Fitting a nanobody to an archaeal DUF86 protein

How does a binder grip a surface where oily and charged groups lie side by side? This largely helical site, on an archaeal DUF86 domain-containing protein, mixes aromatic and aliphatic side chains with acids and bases. Covering the first kind sheds water favorably, while burying the second is costly unless a polar partner is supplied.

The target sequence is: MKRKFRLFLKDILDNGEKIHLFIGSMGYDDFCRDEKTIYAVARCLEIIGESVAYIPEEFRKEHPTVPWSDLKSFRNQVIHKYWNLDLEILWDIIQNYIDPLKEEIGKILDEEE

The starting nanobody is: QVQLVESGGGLVQAGGSLRLSCAASGITVETSVMAWYRQDPGKQRALVARIFVRLPPIYDDSVKGRFTISRDNAKNTVHLQMNSLKPEDTAVYYCNAIDATGSNEYWGQGTQVTVSS

Predicted starting complex, target first:
Amino acid sequence: MKRKFRLFLKDILDNGEKIHLFIGSMGYDDFCRDEKTIYAVARCLEIIGESVAYIPEEFRKEHPTVPWSDLKSFRNQVIHKYWNLDLEILWDIIQNYIDPLKEEIGKILDEEE
Amino acid sequence: QVQLVESGGGLVQAGGSLRLSCAASGITVETSVMAWYRQDPGKQRALVARIFVRLPPIYDDSVKGRFTISRDNAKNTVHLQMNSLKPEDTAVYYCNAIDATGSNEYWGQGTQVTVSS
Repeated sequence: MKRKFRLFLKDILDNGEKIHLFIGSMGYDDFCRDEKTIYAVARCLEIIGESVAYIPEEFRKEHPTVPWSDLKSFRNQVIHKYWNLDLEILWDIIQNYIDPLKEEIGKILDEEE
Repeated sequence: QVQLVESGGGLVQAGGSLRLSCAASGITVETSVMAWYRQDPGKQRALVARIFVRLPPIYDDSVKGRFTISRDNAKNTVHLQMNSLKPEDTAVYYCNAIDATGSNEYWGQGTQVTVSS
């Protein structure tokens, strides 16, 4: 119970995978009509951002290729203005930023074998 | 020691433009989440625009299409280009930064923007 931050790294990776599972082959127009998928994806992004708070600051400094500040700042934005976010921006995050994030977290987890 | 210094505020007529600048020291703008907030008397600071390291920038609905946040990494500076200004845009504008770790938040002293009819 003393060392828990690997679990939070895994939570980031797992929730990134869940986003892809929930989207499937869906296009943007289908995404905008699917409130359940929008909610599920937004929740995954919340969990990803919240997990950052449980990863030690010194560890985060050692891994500057992960955009820790983006993840935490976006989570705070989602909490305060959840459905006020532009769906185009949310879609752009899904399409362009989730895979690079998963790749970086995966590298970190592999190094911890 | 982190310091954020705003400039470029002032008095302007409605329909005019201003360019706010935030010069940073002790923190690297390129790797920080930077933002502009506004404060009306007696109210909490409200987000106007945020520029992320990798994620797309976001804007309050009231300024979309009129304001643009940008960074100049060579000068370690963030800008807010304010076009088509309205009297409702009158406020004190603050620069905000969250460092690369996501743990440390900093504020500038603010710059007054006043838009007259």

Residues are numbered sequentially along each chain, not by an antibody scheme. All structures and binding changes here are computed predictions, not measurements. Each mutant is made from and compared with the parent sequence, the best design up to that point. Substitutions are always in the nanobody, whose binding loops are CDR1, CDR2 and CDR3.

What does Arg50Leu do in CDR2? Predicted binding is stronger. Arginine hydrogen-bonds to the target's Gln77, whereas leucine packs against it. That bond is evidently dispensable, perhaps because it does not repay the cost of partly burying a charge. This mutant becomes the parent sequence.

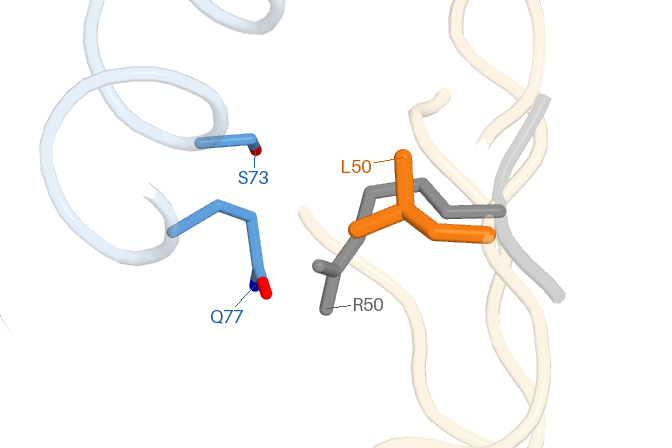
Arg50Leu beside the target's Ser73 and Gln77, with the old side chain gray, the new one orange and target residues blue. Throughout, dashed lines are the polar contacts of just the one model drawn; the discussion ignores those that don't recur across predictions.

How does Phe52Lys/Asn104Met fare? Predicted binding is much weaker, and the model cannot place the nanobody reliably. In the parent, Phe52 of CDR2 lies against the target's Asp70, Ser73 and Phe74, while Asn104 of CDR3 hydrogen-bonds to its Glu57. Losing either the ring or the polar amide could be responsible.

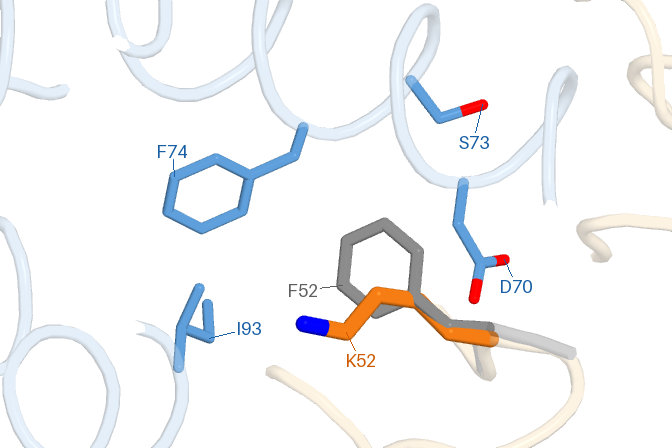
Phe52Lys, overlaid on the parent's pose, with the target's Asp70, Ser73, Phe74 and Ile93.

What follows from Val53Arg/Ile98Val? Predicted binding is improved. Arg53 in CDR2 keeps the main-chain hydrogen bond to the target's Asp70 and adds a bond to the backbone of its Pro64. Residue 98 in CDR3 only grazes the target either way, and the nanobody's Pro56 picks up contact with the target's Ile93. Arginine's reach is a plausible cause, though it is not isolated. Both substitutions are carried forward.

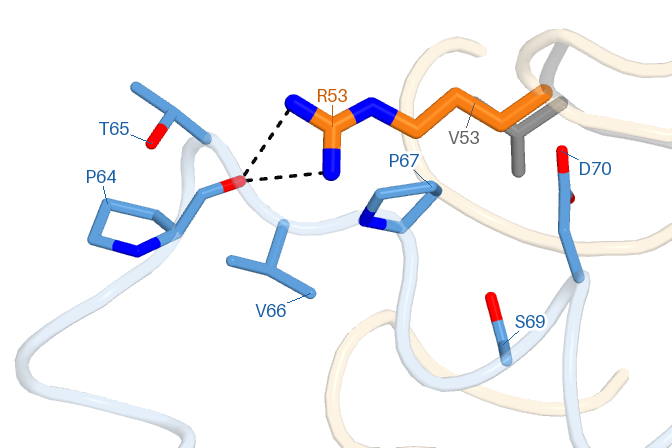
Val53Arg with the target's Pro64, Thr65, Val66, Pro67, Ser69 and Asp70.

What happens with Gly102Leu/Ser103Pro in CDR3? Predicted binding is sharply reduced, with no trustworthy pose. The parent's Gly102 backbone bonds to the target's Lys72, and Ser103 touches Glu57 and bonds to Arg60. Leucine adds bulk, while proline removes a hydroxyl and restricts the backbone, so either might distort the loop.

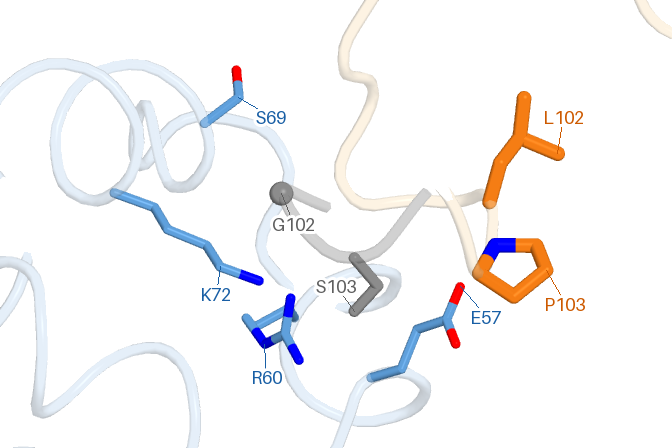
Gly102Leu/Ser103Pro, overlaid on the parent's pose, with the target's Glu57, Arg60, Ser69 and Lys72.

And Ala100Glu/Gly102Val, in the same loop? Predicted binding is far weaker, and the docking is uncertain. Ala100 only brushes the target's Trp68 and Ser69, but light contact need not mean room for a long acid. Branched valine may also disfavor the shape that lets Gly102 bond to the target's Lys72.

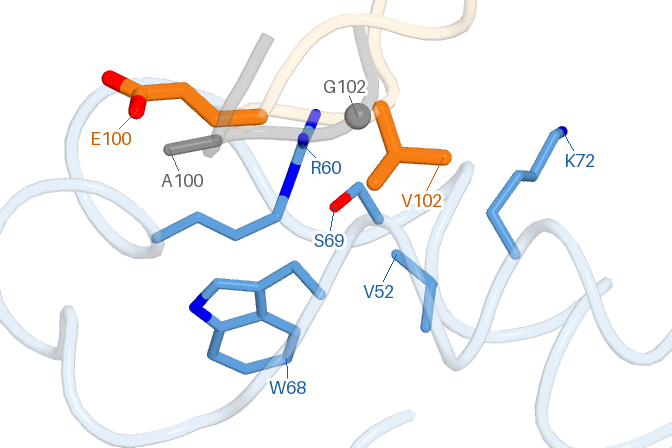
Ala100Glu/Gly102Val with the target's Val52, Arg60, Trp68, Ser69 and Lys72.

What is the effect of Phe52Tyr? Predicted binding drops steeply, leaving no dependable pose. The only addition is a hydroxyl on the ring that lies against the target's Asp70, Ser73 and Phe74. This suggests a snug fit with no room, or no partner, for the extra polar group.

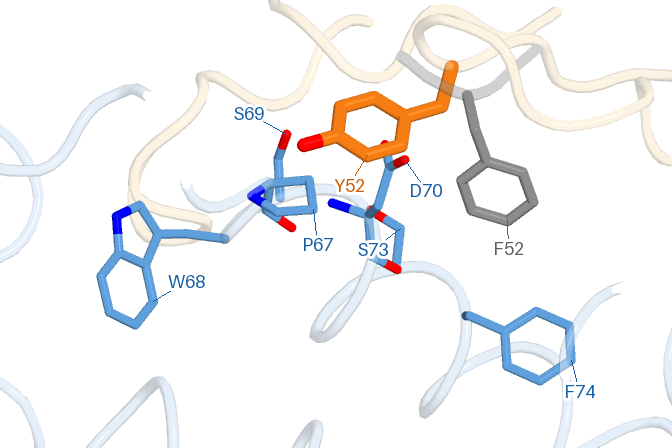
Phe52Tyr, overlaid on the parent's pose, with the target's Pro67, Trp68, Ser69, Asp70, Ser73 and Phe74.

How does Val33Ser in CDR1 compare? Predicted binding is weaker. Valine packs against the target's Ser69 and Ser73, whereas serine hydrogen-bonds to Asp70, Ser73 and the Ser69 backbone. The nanobody's Thr31 and Tyr37 also gain bonds, but its Gly102 loses the bond to the target's Lys72. The new bonds may merely replace those made with water, while some nonpolar packing is lost.

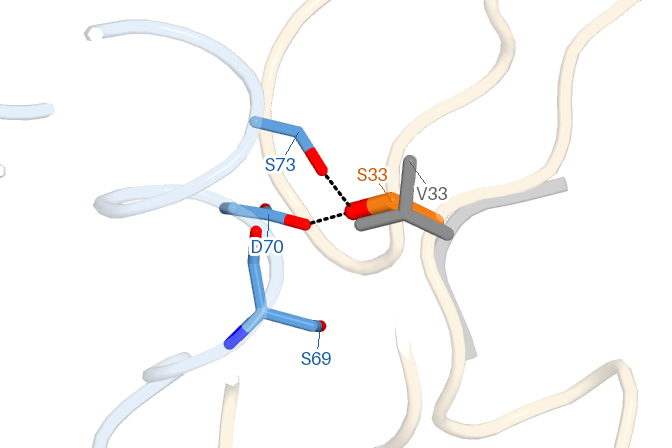
Val33Ser with the target's Ser69, Asp70 and Ser73.

What comes of Phe52His/Ser103Glu? Predicted binding is greatly reduced, and no reliable complex emerges. Histidine offers a smaller, more polar ring to the target's Phe74. Glutamate replaces a serine that touches the target's Glu57, so repulsion between acids is another possible cause.

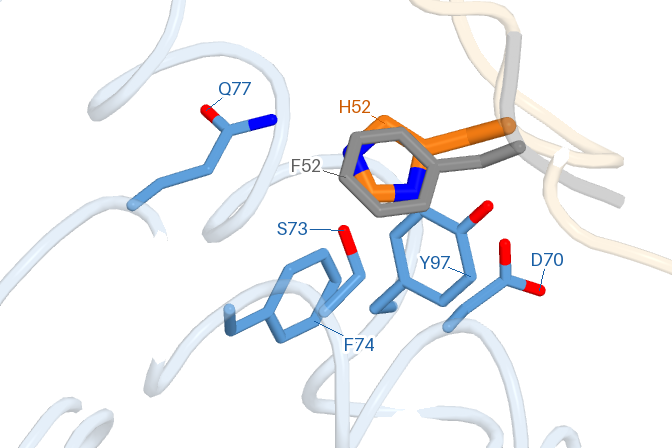
Phe52His with the target's Asp70, Ser73, Phe74, Gln77 and Tyr97.

What does Arg54Leu/Leu55Phe do in CDR2? Predicted binding is stronger. Leu54 gives up arginine's bond to the target's Thr65 backbone but still packs against Pro67 and Tyr97, keeping main-chain bonds to Asp70 and Tyr97. Phe55, like leucine before it, meets the target's Asp70, Phe74, Ile93 and Tyr97. The nanobody's Pro56 shifts from Ile93 and Tyr97 to Ile89 and Asp92. Together the substitutions probably cover this oily patch better, and both join the parent sequence.

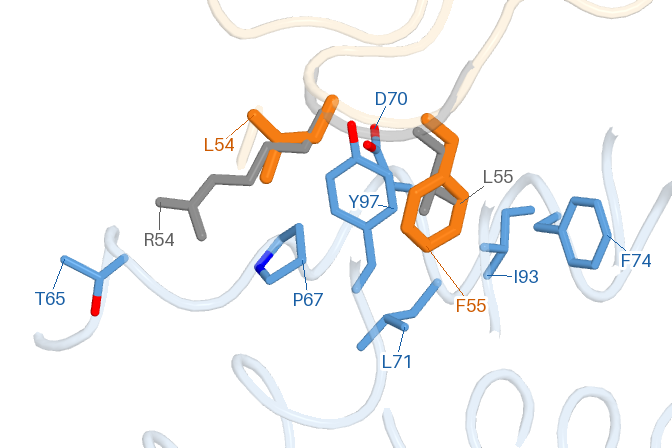
Arg54Leu/Leu55Phe with the target's Thr65, Pro67, Asp70, Leu71, Phe74, Ile93 and Tyr97.

How does Phe55Asp/Thr101Glu turn out? Predicted binding is much weaker, with the placement in doubt. Aspartate would put a charge into the oily patch, beside the target's own Asp70. In CDR3, Thr101 rests against the target's Glu57 and Lys61, so glutamate could meet repulsion as well as attraction.

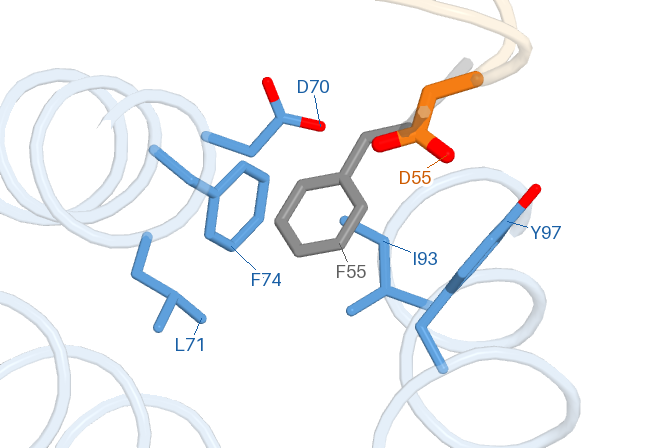
Phe55Asp, overlaid on the parent's pose, with the target's Asp70, Leu71, Phe74, Ile93 and Tyr97.

What about Phe55Thr/Pro56Arg? Predicted binding is heavily reduced. Thr55 hydrogen-bonds to the target's Asp92 but loses the ring's packing and the main-chain bond to Asp70. Arg56 still touches the target's Ile89, and forms a salt bridge and a hydrogen bond with Glu88. These polar gains apparently cannot make up for leaving the hydrophobic patch and losing proline's rigidity.

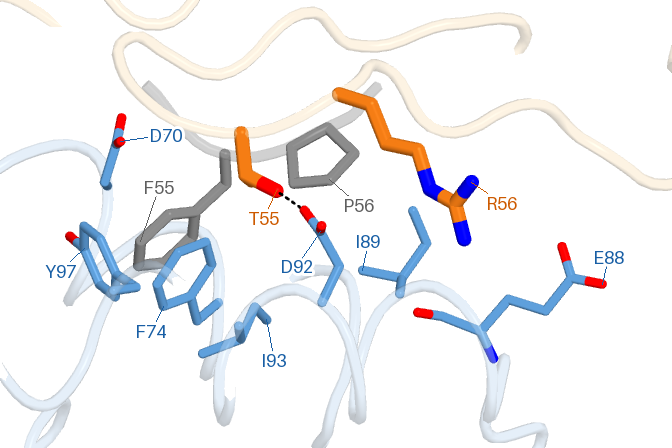
Phe55Thr/Pro56Arg with the target's Asp70, Phe74, Glu88, Ile89, Asp92, Ile93 and Tyr97.

Where does Leu54Ile/Gly102Ser lead? Predicted binding is far weaker. Ile54 keeps leucine's contacts, but Ser102 loses the backbone bond to the target's Lys72. The nanobody's Ser103 moves from Glu57 to Lys72, and its Asn104 no longer bonds to Glu57. Although Phe55 gains contact with the target's Leu71, the disturbed CDR3 seems the likelier explanation.

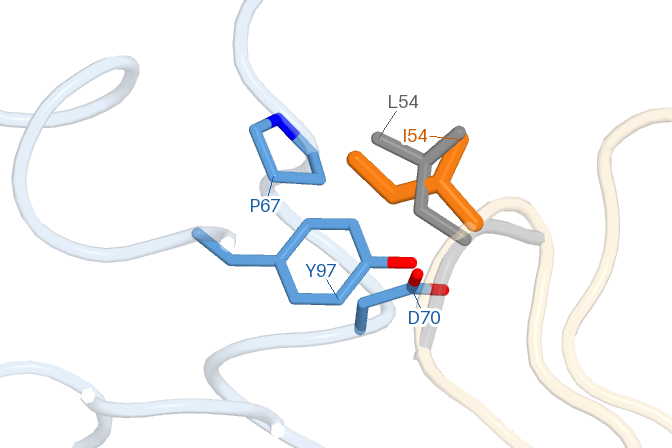
Leu54Ile with the target's Pro67, Asp70 and Tyr97.

What results from Ile58Lys/Gly102Ser? Predicted binding falls a long way, and the model settles on no credible pose. Ile58 of CDR2 now packs against the target's Phe74 and Gln77, where a charge may be unwelcome. Serine at 102 could also disturb CDR3, so the two effects cannot be separated.

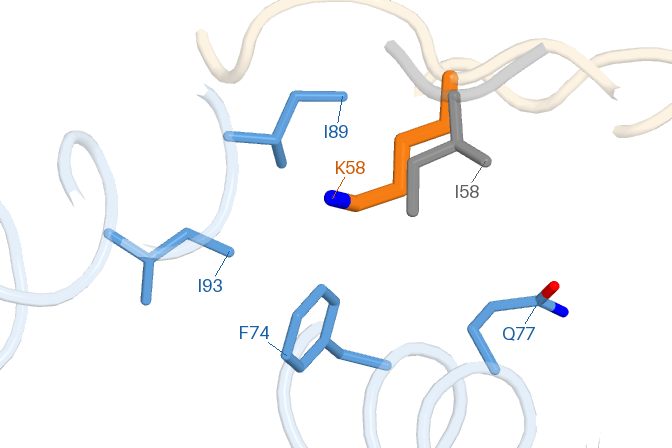
Ile58Lys, overlaid on the parent's pose, with the target's Phe74, Gln77, Ile89 and Ile93.

How does Phe52His/Pro56Glu perform? Predicted binding is much reduced, without a convincing pose. Histidine again replaces the nonpolar ring beside the target's Phe74. Glutamate removes a proline that rests on the target's Ile89 and Asp92, potentially loosening CDR2 and bringing like charges together.

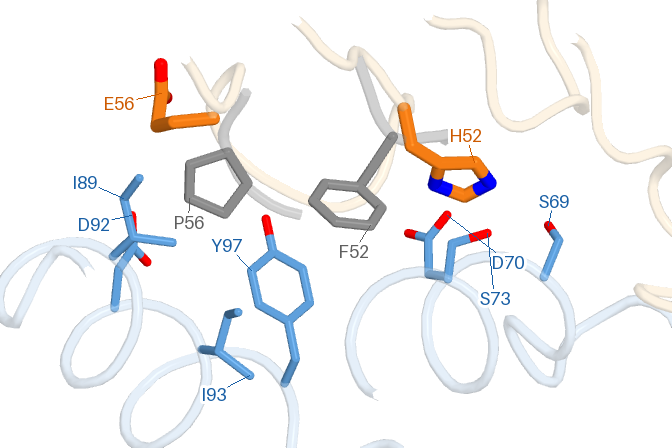
Phe52His/Pro56Glu, overlaid on the parent's pose, with the target's Ser69, Asp70, Ser73, Ile89, Asp92, Ile93 and Tyr97.

What does Phe55Tyr/Ile58Tyr bring? Predicted binding is weaker. Tyr55 keeps phenylalanine's contacts, with no new bond from its hydroxyl. Tyr58 packs against the target's Ile89 in place of Phe74 and Gln77. Either an unpaired hydroxyl or the altered packing might account for the decline.

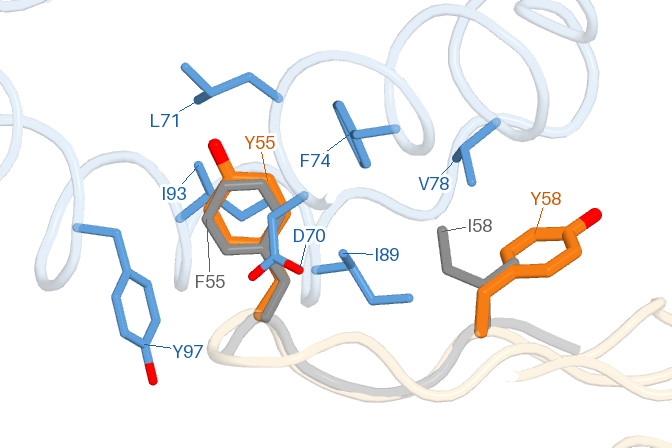
Phe55Tyr/Ile58Tyr with the target's Asp70, Leu71, Phe74, Val78, Ile89, Ile93 and Tyr97.

What is the result of Leu50Arg/Leu54Arg? Predicted binding is far weaker, and the pose is unreliable. Leu50 by now only skims the target's Gln77, while Leu54 covers Pro67 and Tyr97. Both arginines were accommodated in the starting design, so the old contacts do not explain so large a loss. Crowding of positive charge around the nanobody's Arg53 is one possibility.

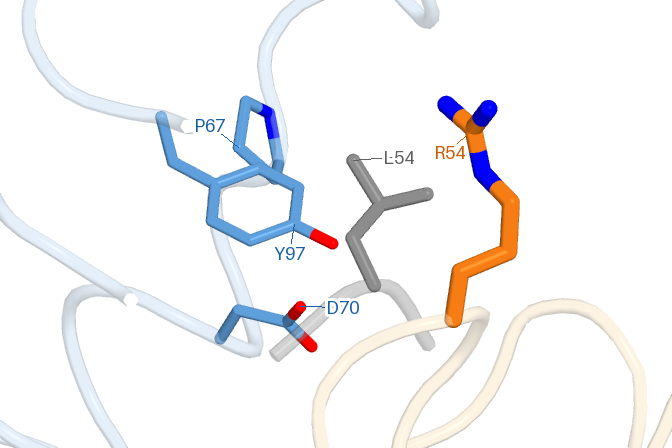
Leu54Arg, overlaid on the parent's pose, with the target's Pro67, Asp70 and Tyr97.

How does Phe55Met/Gly102Tyr compare? Predicted binding is greatly reduced. Met55 keeps the ring's partners, though the nanobody's Pro56 loses its contacts with Ile89 and Asp92. Tyr102 packs against the target's Ser69 and Lys72 and bonds to Asn76, but forfeits the backbone bond to Lys72. The nanobody's Asp99 also moves away from the target's like-charged Glu57. Shifts in both loops may outweigh these gains.

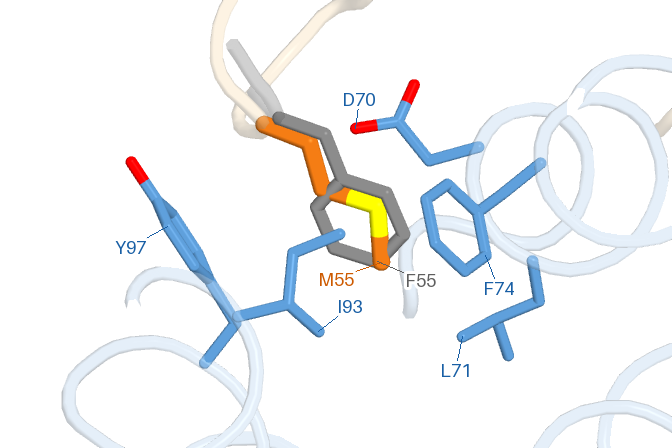
Phe55Met with the target's Asp70, Leu71, Phe74, Ile93 and Tyr97.

What happens with Arg53Val/Phe55Leu? Predicted binding is weaker. Val53 cannot reach the target's Pro64 backbone, while Leu55 keeps the same partners with a smaller surface, and Pro56 regains contact with the target's Tyr97. The result supports Arg53 and Phe55 as a pair without dividing the credit.

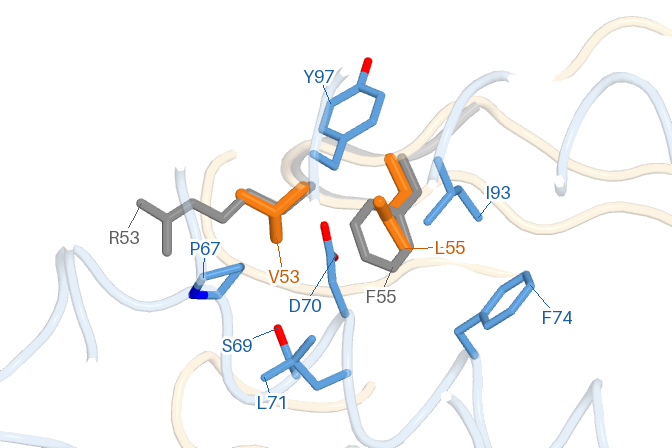
Arg53Val/Phe55Leu with the target's Pro67, Ser69, Asp70, Leu71, Phe74, Ile93 and Tyr97.

The best design overall carries Arg50Leu/Val53Arg/Arg54Leu/Leu55Phe/Ile98Val. Its modelled interface is confident, and its predicted binding is much stronger than that of the starting nanobody.

Its sequence is: QVQLVESGGGLVQAGGSLRLSCAASGITVETSVMAWYRQDPGKQRALVALIFRLFPPIYDDSVKGRFTISRDNAKNTVHLQMNSLKPEDTAVYYCNAVDATGSNEYWGQGTQVTVSS

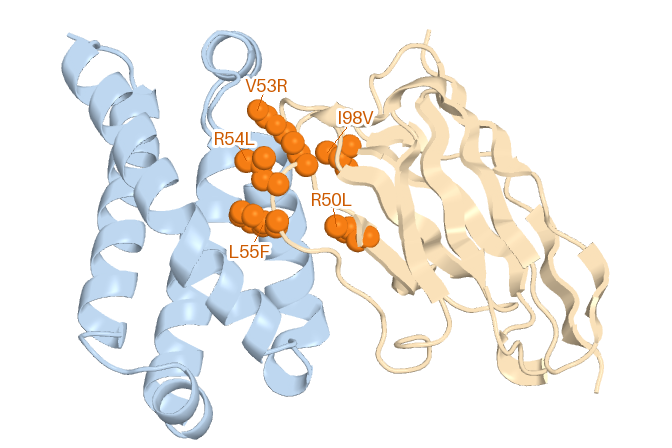
The final complex, with the target pale blue, the nanobody pale orange and side chains that differ from the start as orange spheres.

The predictions favor a largely nonpolar CDR2 over the target's Pro67, Phe74, Ile89, Ile93 and Tyr97, anchored by main-chain bonds to Asp70 and Tyr97. On the nanobody, that means phenylalanine at 52 and 55, leucine at 50 and 54, proline at 56 and isoleucine at 58, with valine at 33 in CDR1. Single substitutions support the choices at 33, 50 and 52, while the rest are inferred from pairs.

Polar contacts flank this core. The nanobody's Arg53 reaches the Pro64 backbone, and its framework Asp60 and Lys64 form salt bridges with the target's Lys81 and Asp86. In CDR3, Thr101, Gly102, Ser103 and Asn104 engage the target's Glu57, Arg60, Lys61 and Lys72. Glycine appears best kept at 102, since every mutant replacing it has much weaker predicted binding, though each carries a second substitution. The predictions also argue against even a hydroxyl on the ring at 52, charges in the oily patch, further acids near the target's Glu57, and trading nonpolar packing for extra hydrogen bonds.